# Designing a minibinder for retinol binding protein 7

Target, retinol binding protein 7: MAKLMKPQKVIQQNGDVFTIRTISSLRNYAIEFTVGKEFDEETKGVDNQKLKSLVTWDNGRLVCVQIGEKKNRGWVHWLEGDDLHLELTCEDQICKQVFKKVQETS

Starting binder: NKIIKYEDYTDIKEIVKSIIKNLKKKKKKLSEEEVEELIELIKKIKESEEDDAYDILNYLLYKLVIGSSIGDNKKGVEELIKILEEFLEN

Modelled complex:
């Protein structure tokens, strides 16, 4: 019997190019971007919004502003040791999550 | 090129508390369809193993924070809050 996996966030970086994947039994969601370069994003399966998104570095944090119908939409990822912190914002709502680093497979 | 994997580490009870807080805000309105979907997800949590419950709760929280809709189902939202509060008690 296959062992169930906890939801994972997989981050791949090559210079300024990032791929961030969220992998779980409910969804696979991924974005790819170059820091400093605006990109098109669509939030299929959530609120189905088309966004103009821009990710930049700010004081060691990876900050995304998502421009669309809803105000104050964005996220921030940052590291504290082996912990990956995520803060999501949209309108007056805030969501904070913490992820732990999994043993590397390479 | 480096690939780094992370697993969600957020306390399940803290996720539920955050969901309740977001639902209680006066600006958060849900449709009947959204309330029904959320109630069905919570029923799955009661029947699931911890990892599946964790995935469902994170998806719910993400959807509540990022996704918003215009609705007026205040009674349904109050029922959802009661169900979540019962989850926290046991």
């Amino acid at each position: 019997m296959a062992k169930l996996m906890k939801p994972q966030k997989v981050i791949q970086q090559n210079g300024d190019v990032f791929t961030i994947r969220t992998i779980s039994s409910l969804r696979n969601y991924a974005i790819e971007f170059t820091v400093g370069k605006e990109f098109d994003e669509e939030t299929k399966g959530v609120d189905n919004q088309k966004l103009k998104s821009l990710v930049t570095w700010d004081n060691g944090r990876l900050v995304c502003v998502q421009i669309g119908e809803k105000k104050n939409r964005g996220w921030v990822h940052w590291l504290e040791g082996d912990d990956l912190h995520l803060e999501l914002t949209c309108e007056d709502q805030i969501c904070k999550q913490v992820f732990k680093k999994v043993q590397e497979t390479s | 090129n480096k690939i780094i994997k992370y697993e969600d580490y957020t306390d399940i009870k803290e996720i539920v508390k955050s969901i309740i807080k977001n639902l209680k805000k006066k600006k958060k309105k849900l449709s009947e369809e959204e309330v029904e979907e959320l109630i069905e997800l919570i029923k799955k949590i009661k029947e699931s193993e911890e990892d599946d419950a964790y995935d469902i709760l994170n998806y719910l929280l993400y959807k509540l924070v990022i996704g918003s809709s215009i609705g007026d189902n205040k009674k349904g939202v109050e029922e959802l809050i009661k169900i979540l509060e019962e989850f926290l008690e046991n």

All structures and outcomes here came from computed predictions of the interface, and no affinity was measured.

## Strand 1 and the end of helix 3

Trial 1 combined Y6P, in the binder's first strand, with S68R, in a loop. The starting design had no reliable pose, so neither old residue had known contacts. The pair seemed to hurt predicted binding and was dropped. The pose remained uncertain, though proline generally suits strands poorly.

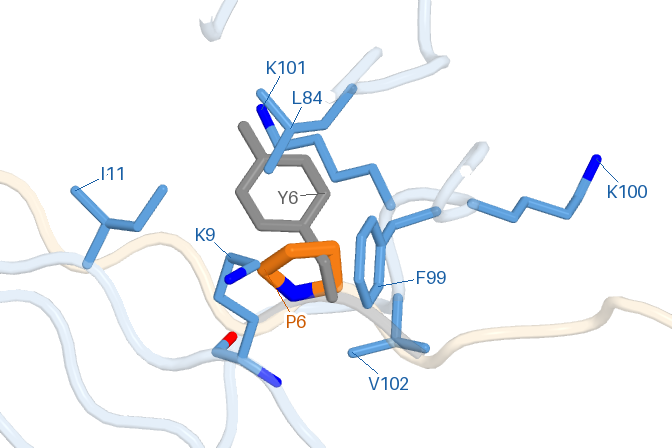
Y6P with target K9, I11 and F99, showing the old side chain in gray, the new one in orange and the target in blue. Here and below, any dashes link polar atoms that lie close in one sampled model; the description keeps to bonds found in a majority of the models.

Trial 2 tested loop change Y9A with I66F in helix 3, again without known contacts. The result was a tighter predicted binder and became the parent sequence. Binder A9 formed a backbone hydrogen bond with target V98, while F66 packed against target V46, D47, R73, L88 and C90. Either change may have helped settle the pose.

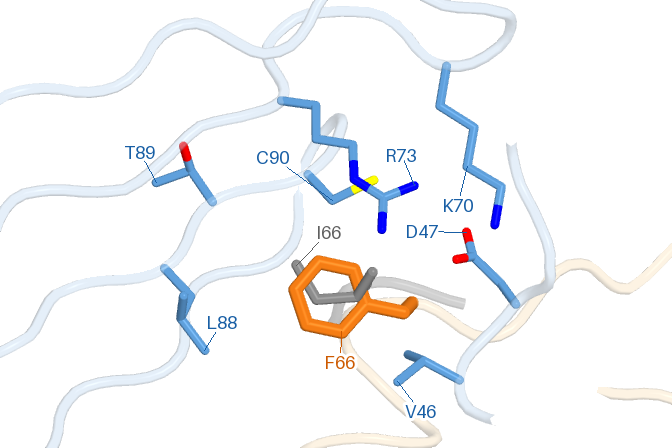
I66F with target V46, R73, L88 and C90.

Trial 3 introduced E7P and A9S, where the binder's backbone had bonded to target K100 and V98, respectively. Predicted binding was lower, and both were discarded. The pose became uncertain again. Proline lacks the amide hydrogen used in strand pairing, a plausible cause, although serine may have contributed.

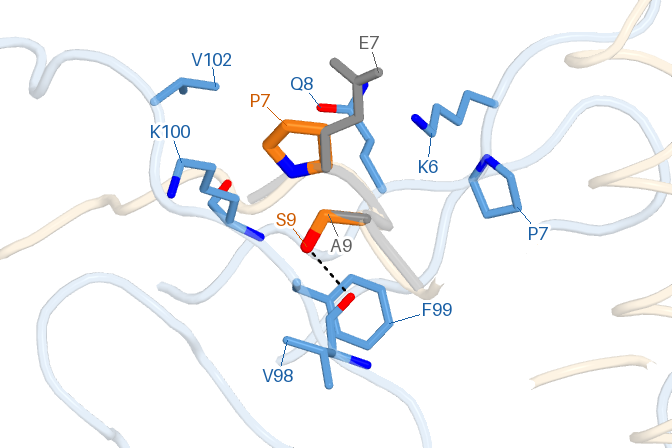
E7P and A9S with target K6, V98 and K100.

Trial 4 made K28Q and D52E. Binder K28 had rested on target Q93, and D52 had grazed target L4. The pair looked neutral in the prediction and was not kept. Binder Q28 had no stable contact while E52 packed on target L4, suggesting that little depended on these peripheral contacts.

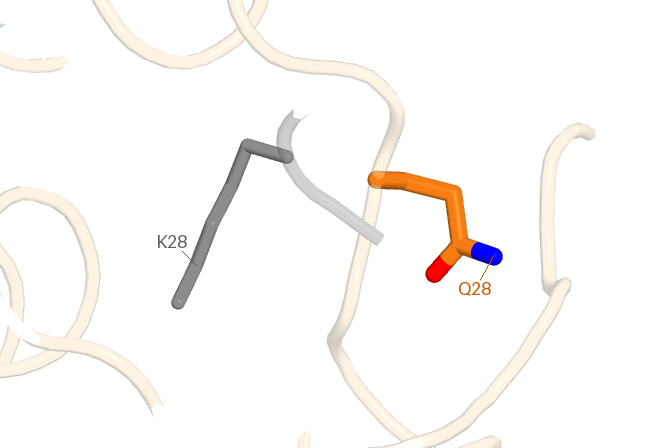
K28Q, with the old binder overlaid on the new pose and no target residue near enough to draw.

Trial 5 combined Y6F, D8Y and F66H. Binder Y6 had packed among target I11, L84 and F99, D8 against target P7 and F99, and F66 in the patch around target C90. The variant was predicted to bind as tightly as the parent sequence, which was retained. Binder F6 added target L79, Y8 packed on target Q97, and H66 lost target L88. Gains and losses may have cancelled.

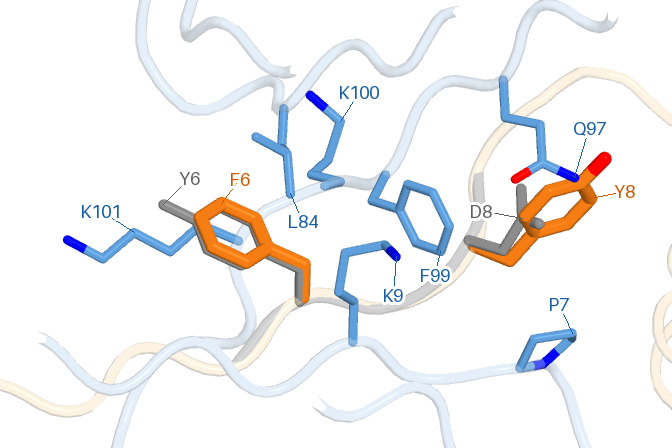
Y6F and D8Y with target P7, L84, Q97 and F99.

## The strand's side chains and the surrounding loops

Trial 6 made I4Q and D8L. Binder I4 had paired with target I11 and touched K101; D8 had hydrogen-bonded to target Q97 beside P7 and F99. Predicted binding was higher, and both were carried forward. Binder Q4 added a hydrogen bond to the backbone of target V102, and L8 packed on target P7, Q97 and F99. Leucine probably suited those proline and phenylalanine rings better than a carboxylate did.

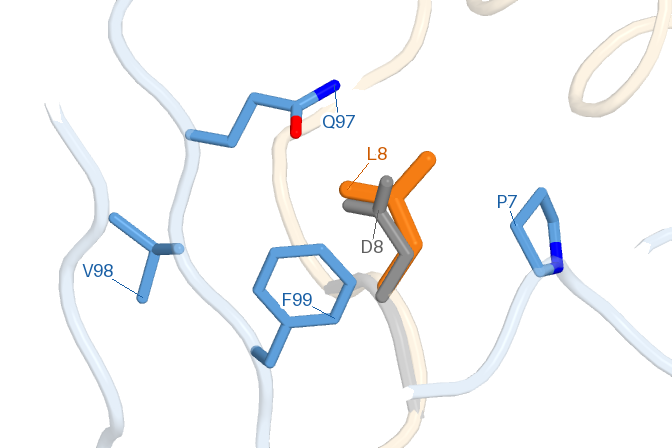
D8L with target P7, Q97 and F99.

Trial 7 brought together K5F, Y62L and L64V. Binder K5 had lain on target V10 and V102, Y62 on target R27, L88 and Q97, and L64 only marginally on target Q93. The set seemed to help predicted binding greatly and was adopted. Binder F5 kept both valines, L62 met target V46, and V64 remained marginal. Hydrophobic phenylalanine plausibly suited the valines, but no change was tested alone.

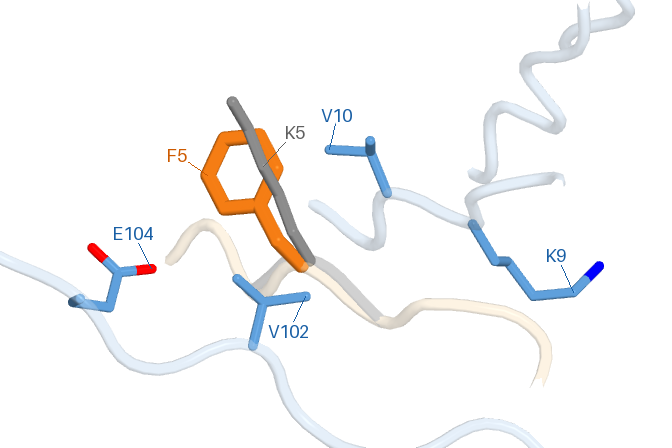
K5F with target V10 and V102.

Trial 8 tested L8D and N22Q. Binder L8 had covered target P7, Q97 and F99, and N22, in helix 1, had hydrogen-bonded to target Q93 and I94. The modelled binder was far looser and was rejected. Binder D8 lost the packing on target Q97, and Q22 lost the bond to target Q93. Returning a charge to this largely nonpolar site was probably costly, consistent with trial 6, though N22Q could share the blame.

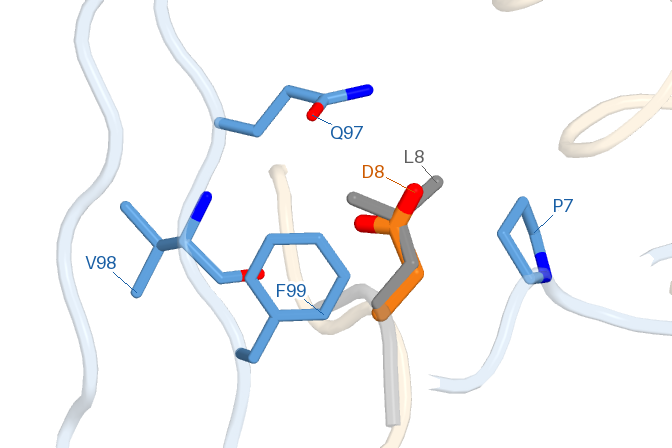
L8D with target P7, Q97 and F99.

Trial 9 made K28R and F66V, replacing the lysine on target Q93 and the ring spanning target V46, D47, R73, L88 and C90. Predicted binding held steady, so the parent sequence stood. Binder R28 formed a salt bridge with target E91, while V66 packed only on C90 and kept its backbone bond to target K70. Either the ring was dispensable or the salt bridge compensated.

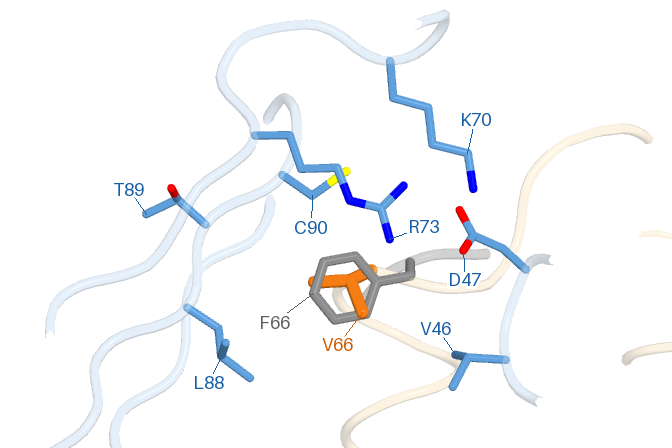
F66V with target V46, K70, R73 and C90.

Trial 10 paired D52E with S68G. Binder D52 had packed on target L4, and S68 had brushed target K70. The pair seemed to help predicted binding and entered the parent sequence. Neither new residue held a stable contact, although binder K28 gained a salt bridge with target E91. The local contacts did not explain the improvement, and D52E had brought no gain in trial 4.

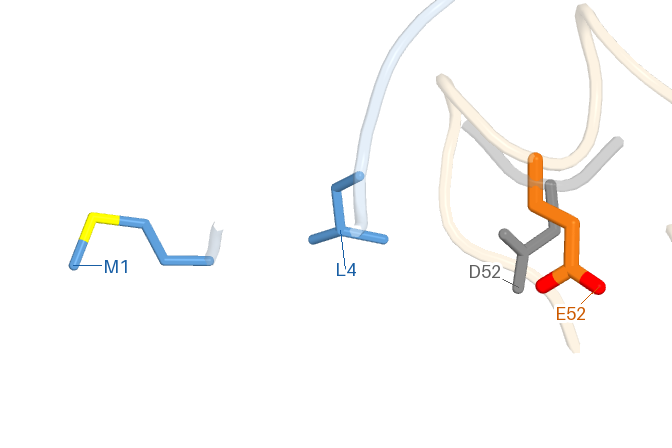
D52E with target M1 and L4.

## The strand and the helical faces

Trial 11 combined K2I, Y6K and K63R. Binder K2 had paired with target Q13, Y6 had packed among target L79, L84 and F99, and K63 had bonded to the backbone of target V46. Predicted affinity matched the parent sequence, and none was kept. Strand pairing survived, while R63 lost its bond. Binder K6 still packed on target L84 and F99 and bonded to the backbone of D82, so its long side chain perhaps substituted for the ring.

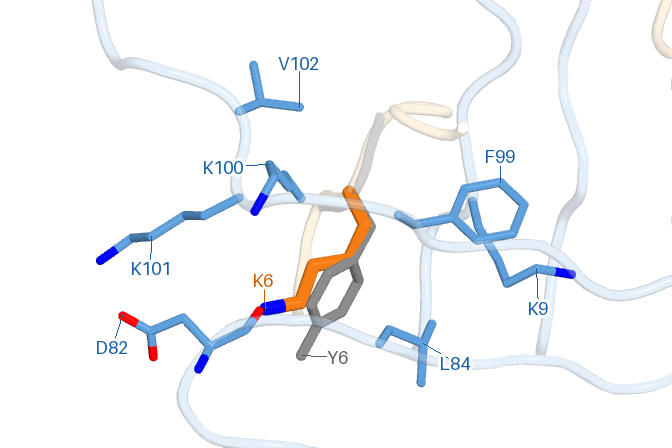
Y6K with target D82, L84 and F99.

Trial 12 made K25Q and Y59M. Binder K25 had skimmed target residues D92 to I94, and Y59 had packed on target L26. Computed binding was steady, and neither was retained. Binder Q25 stayed marginal, while M59 covered target L26 and R27, suggesting that a flexible nonpolar chain could replace the ring.

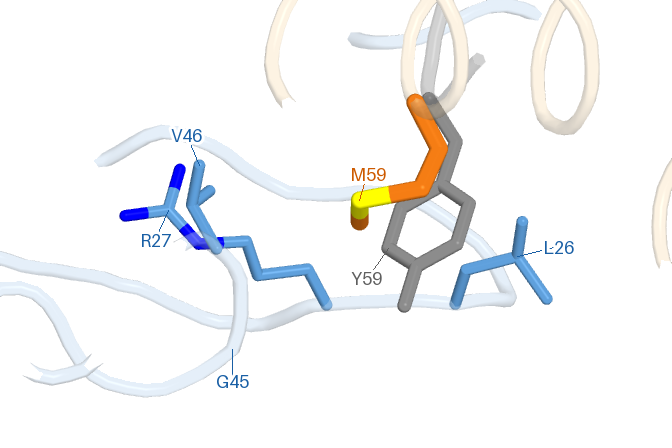
Y59M with target L26 and R27.

Trial 13 introduced K25M and V65R, replacing the same marginal lysine and a valine packed on target Q93 and C95. The pair seemed to hurt predicted binding badly and was dropped. Binder M25 hardly touched the target, but R65 placed its positive charge near target R73. Repulsion was the likelier cause, since position 25 had tolerated glutamine.

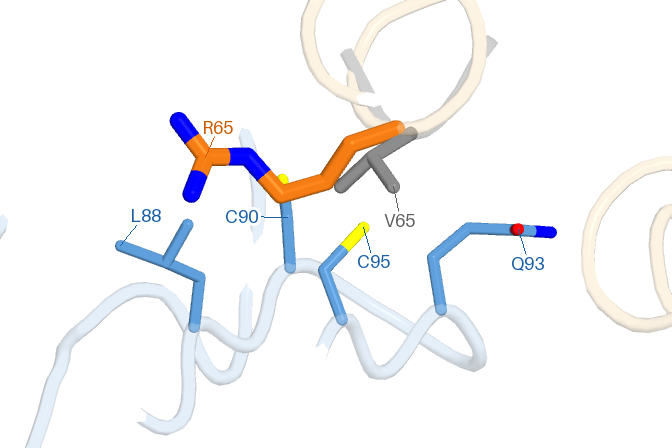
V65R with target L88, C90, Q93 and C95.

## The N-terminal strand and the start of helix 3

Trial 14 tested N1I and I3V, whose original residues had touched target N14 and V10, respectively. The predicted complex was looser, so the parent sequence remained. Both new residues packed on target Q12, and position 3 lost target V10. Exchanging a nonpolar partner for a polar one may have been unfavorable.

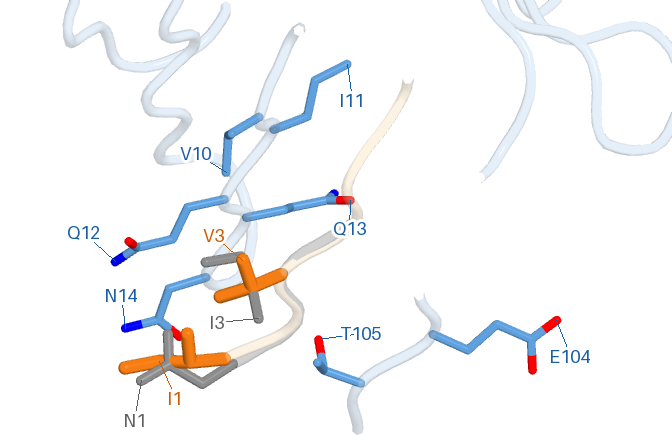
N1I and I3V with target V10, Q12 and N14.

Trial 15 made F5L and A9K. Binder F5 had packed on target V10 and E104, and A9 on target F99 and K100. Predicted binding was steady, and both were set aside. Binder L5 shifted to target Q8 and V102, while K9 gained a salt bridge with target D83. Both kept their backbone bonds, which may have mattered more than the side chains.

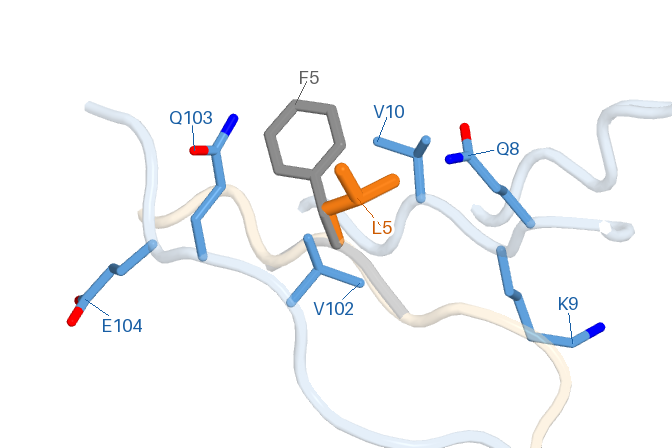
F5L with target Q8, V10 and V102.

Trial 16 combined Y6E, K26S and L62F. Binder Y6 had paired with target K9 beside L84 and F99, K26 had touched target Q93, and L62 had grazed target R27, V46 and L88. The set seemed to hurt predicted binding severely and was rejected. Binder S26 lost contact, and F62 packed on target R27 and L88. The strand slipped by one residue, with binder E6 pairing with target K100 and I3 with target I11. Glutamate probably fitted the nonpolar site poorly, though its effect was not isolated.

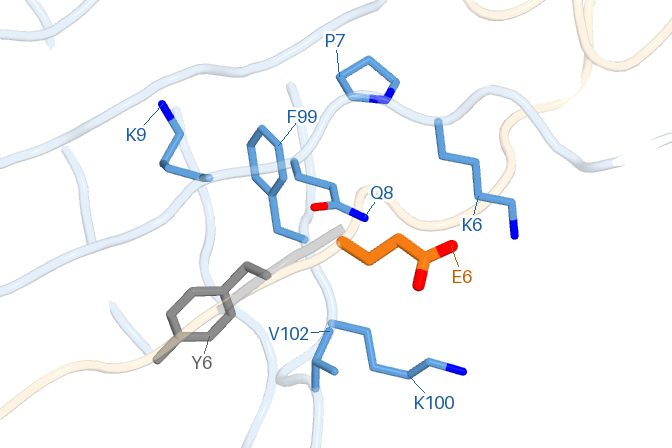
Y6E with target K6, K9, F99 and K100.

Trial 17 tested D55N and N58D. Binder D55 had hydrogen-bonded to target S25, and N58 to target Q97. The result was a tighter predicted binder, and both were kept. Binder N55 retained target S25, bonded to the backbone of target M5, and packed on target P7 and S24, while D58 preserved the earlier contacts. Unlike aspartate, an amide can donate hydrogen bonds, which may explain the gain.

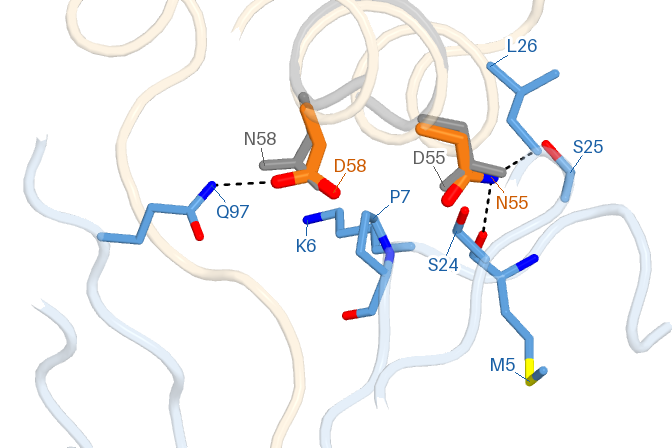
D55N and N58D with target M5, P7, S25 and Q97.

## What the target wants from a binder

Trial 17 gave the best design, with a confidently modelled interface and far better predicted binding than the start.

Final binder: NKIQFYELATDIKEIVKSIIKNLKKKKKKLSEEEVEELIELIKKIKESEEDEAYNILDYLLLKVVFGGSIGDNKKGVEELIKILEEFLEN

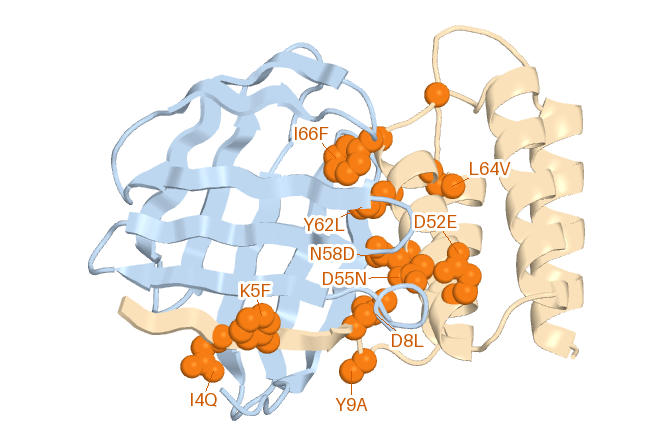
The final complex, with the target in pale blue, the binder in pale orange and side chains differing from the start as orange spheres.

The predictions favored a binder whose residues 2 to 10 paired through the backbone with target segments P7 to Q13 and V98 to V102. Along that strand, they favored hydrophobic side chains at positions 3 and 5 and leucine at 8, with an aromatic ring or lysine accepted at 6.

On helix 3, the favored design offered an amide at 55 toward target M5 and S25, and a hydrogen-bonding side chain at 58 toward target Q97. Nonpolar residues at 62, 65 and 66 faced target V46, C95 and C90, although position 66 accepted varied side chains. Binder N22 and K28 added polar contacts around target E91 to I94.

The features to avoid, each inferred from combined changes, were proline in the strand, acidic residues at binder positions 6 and 8, and a positive charge at 65 near target R73.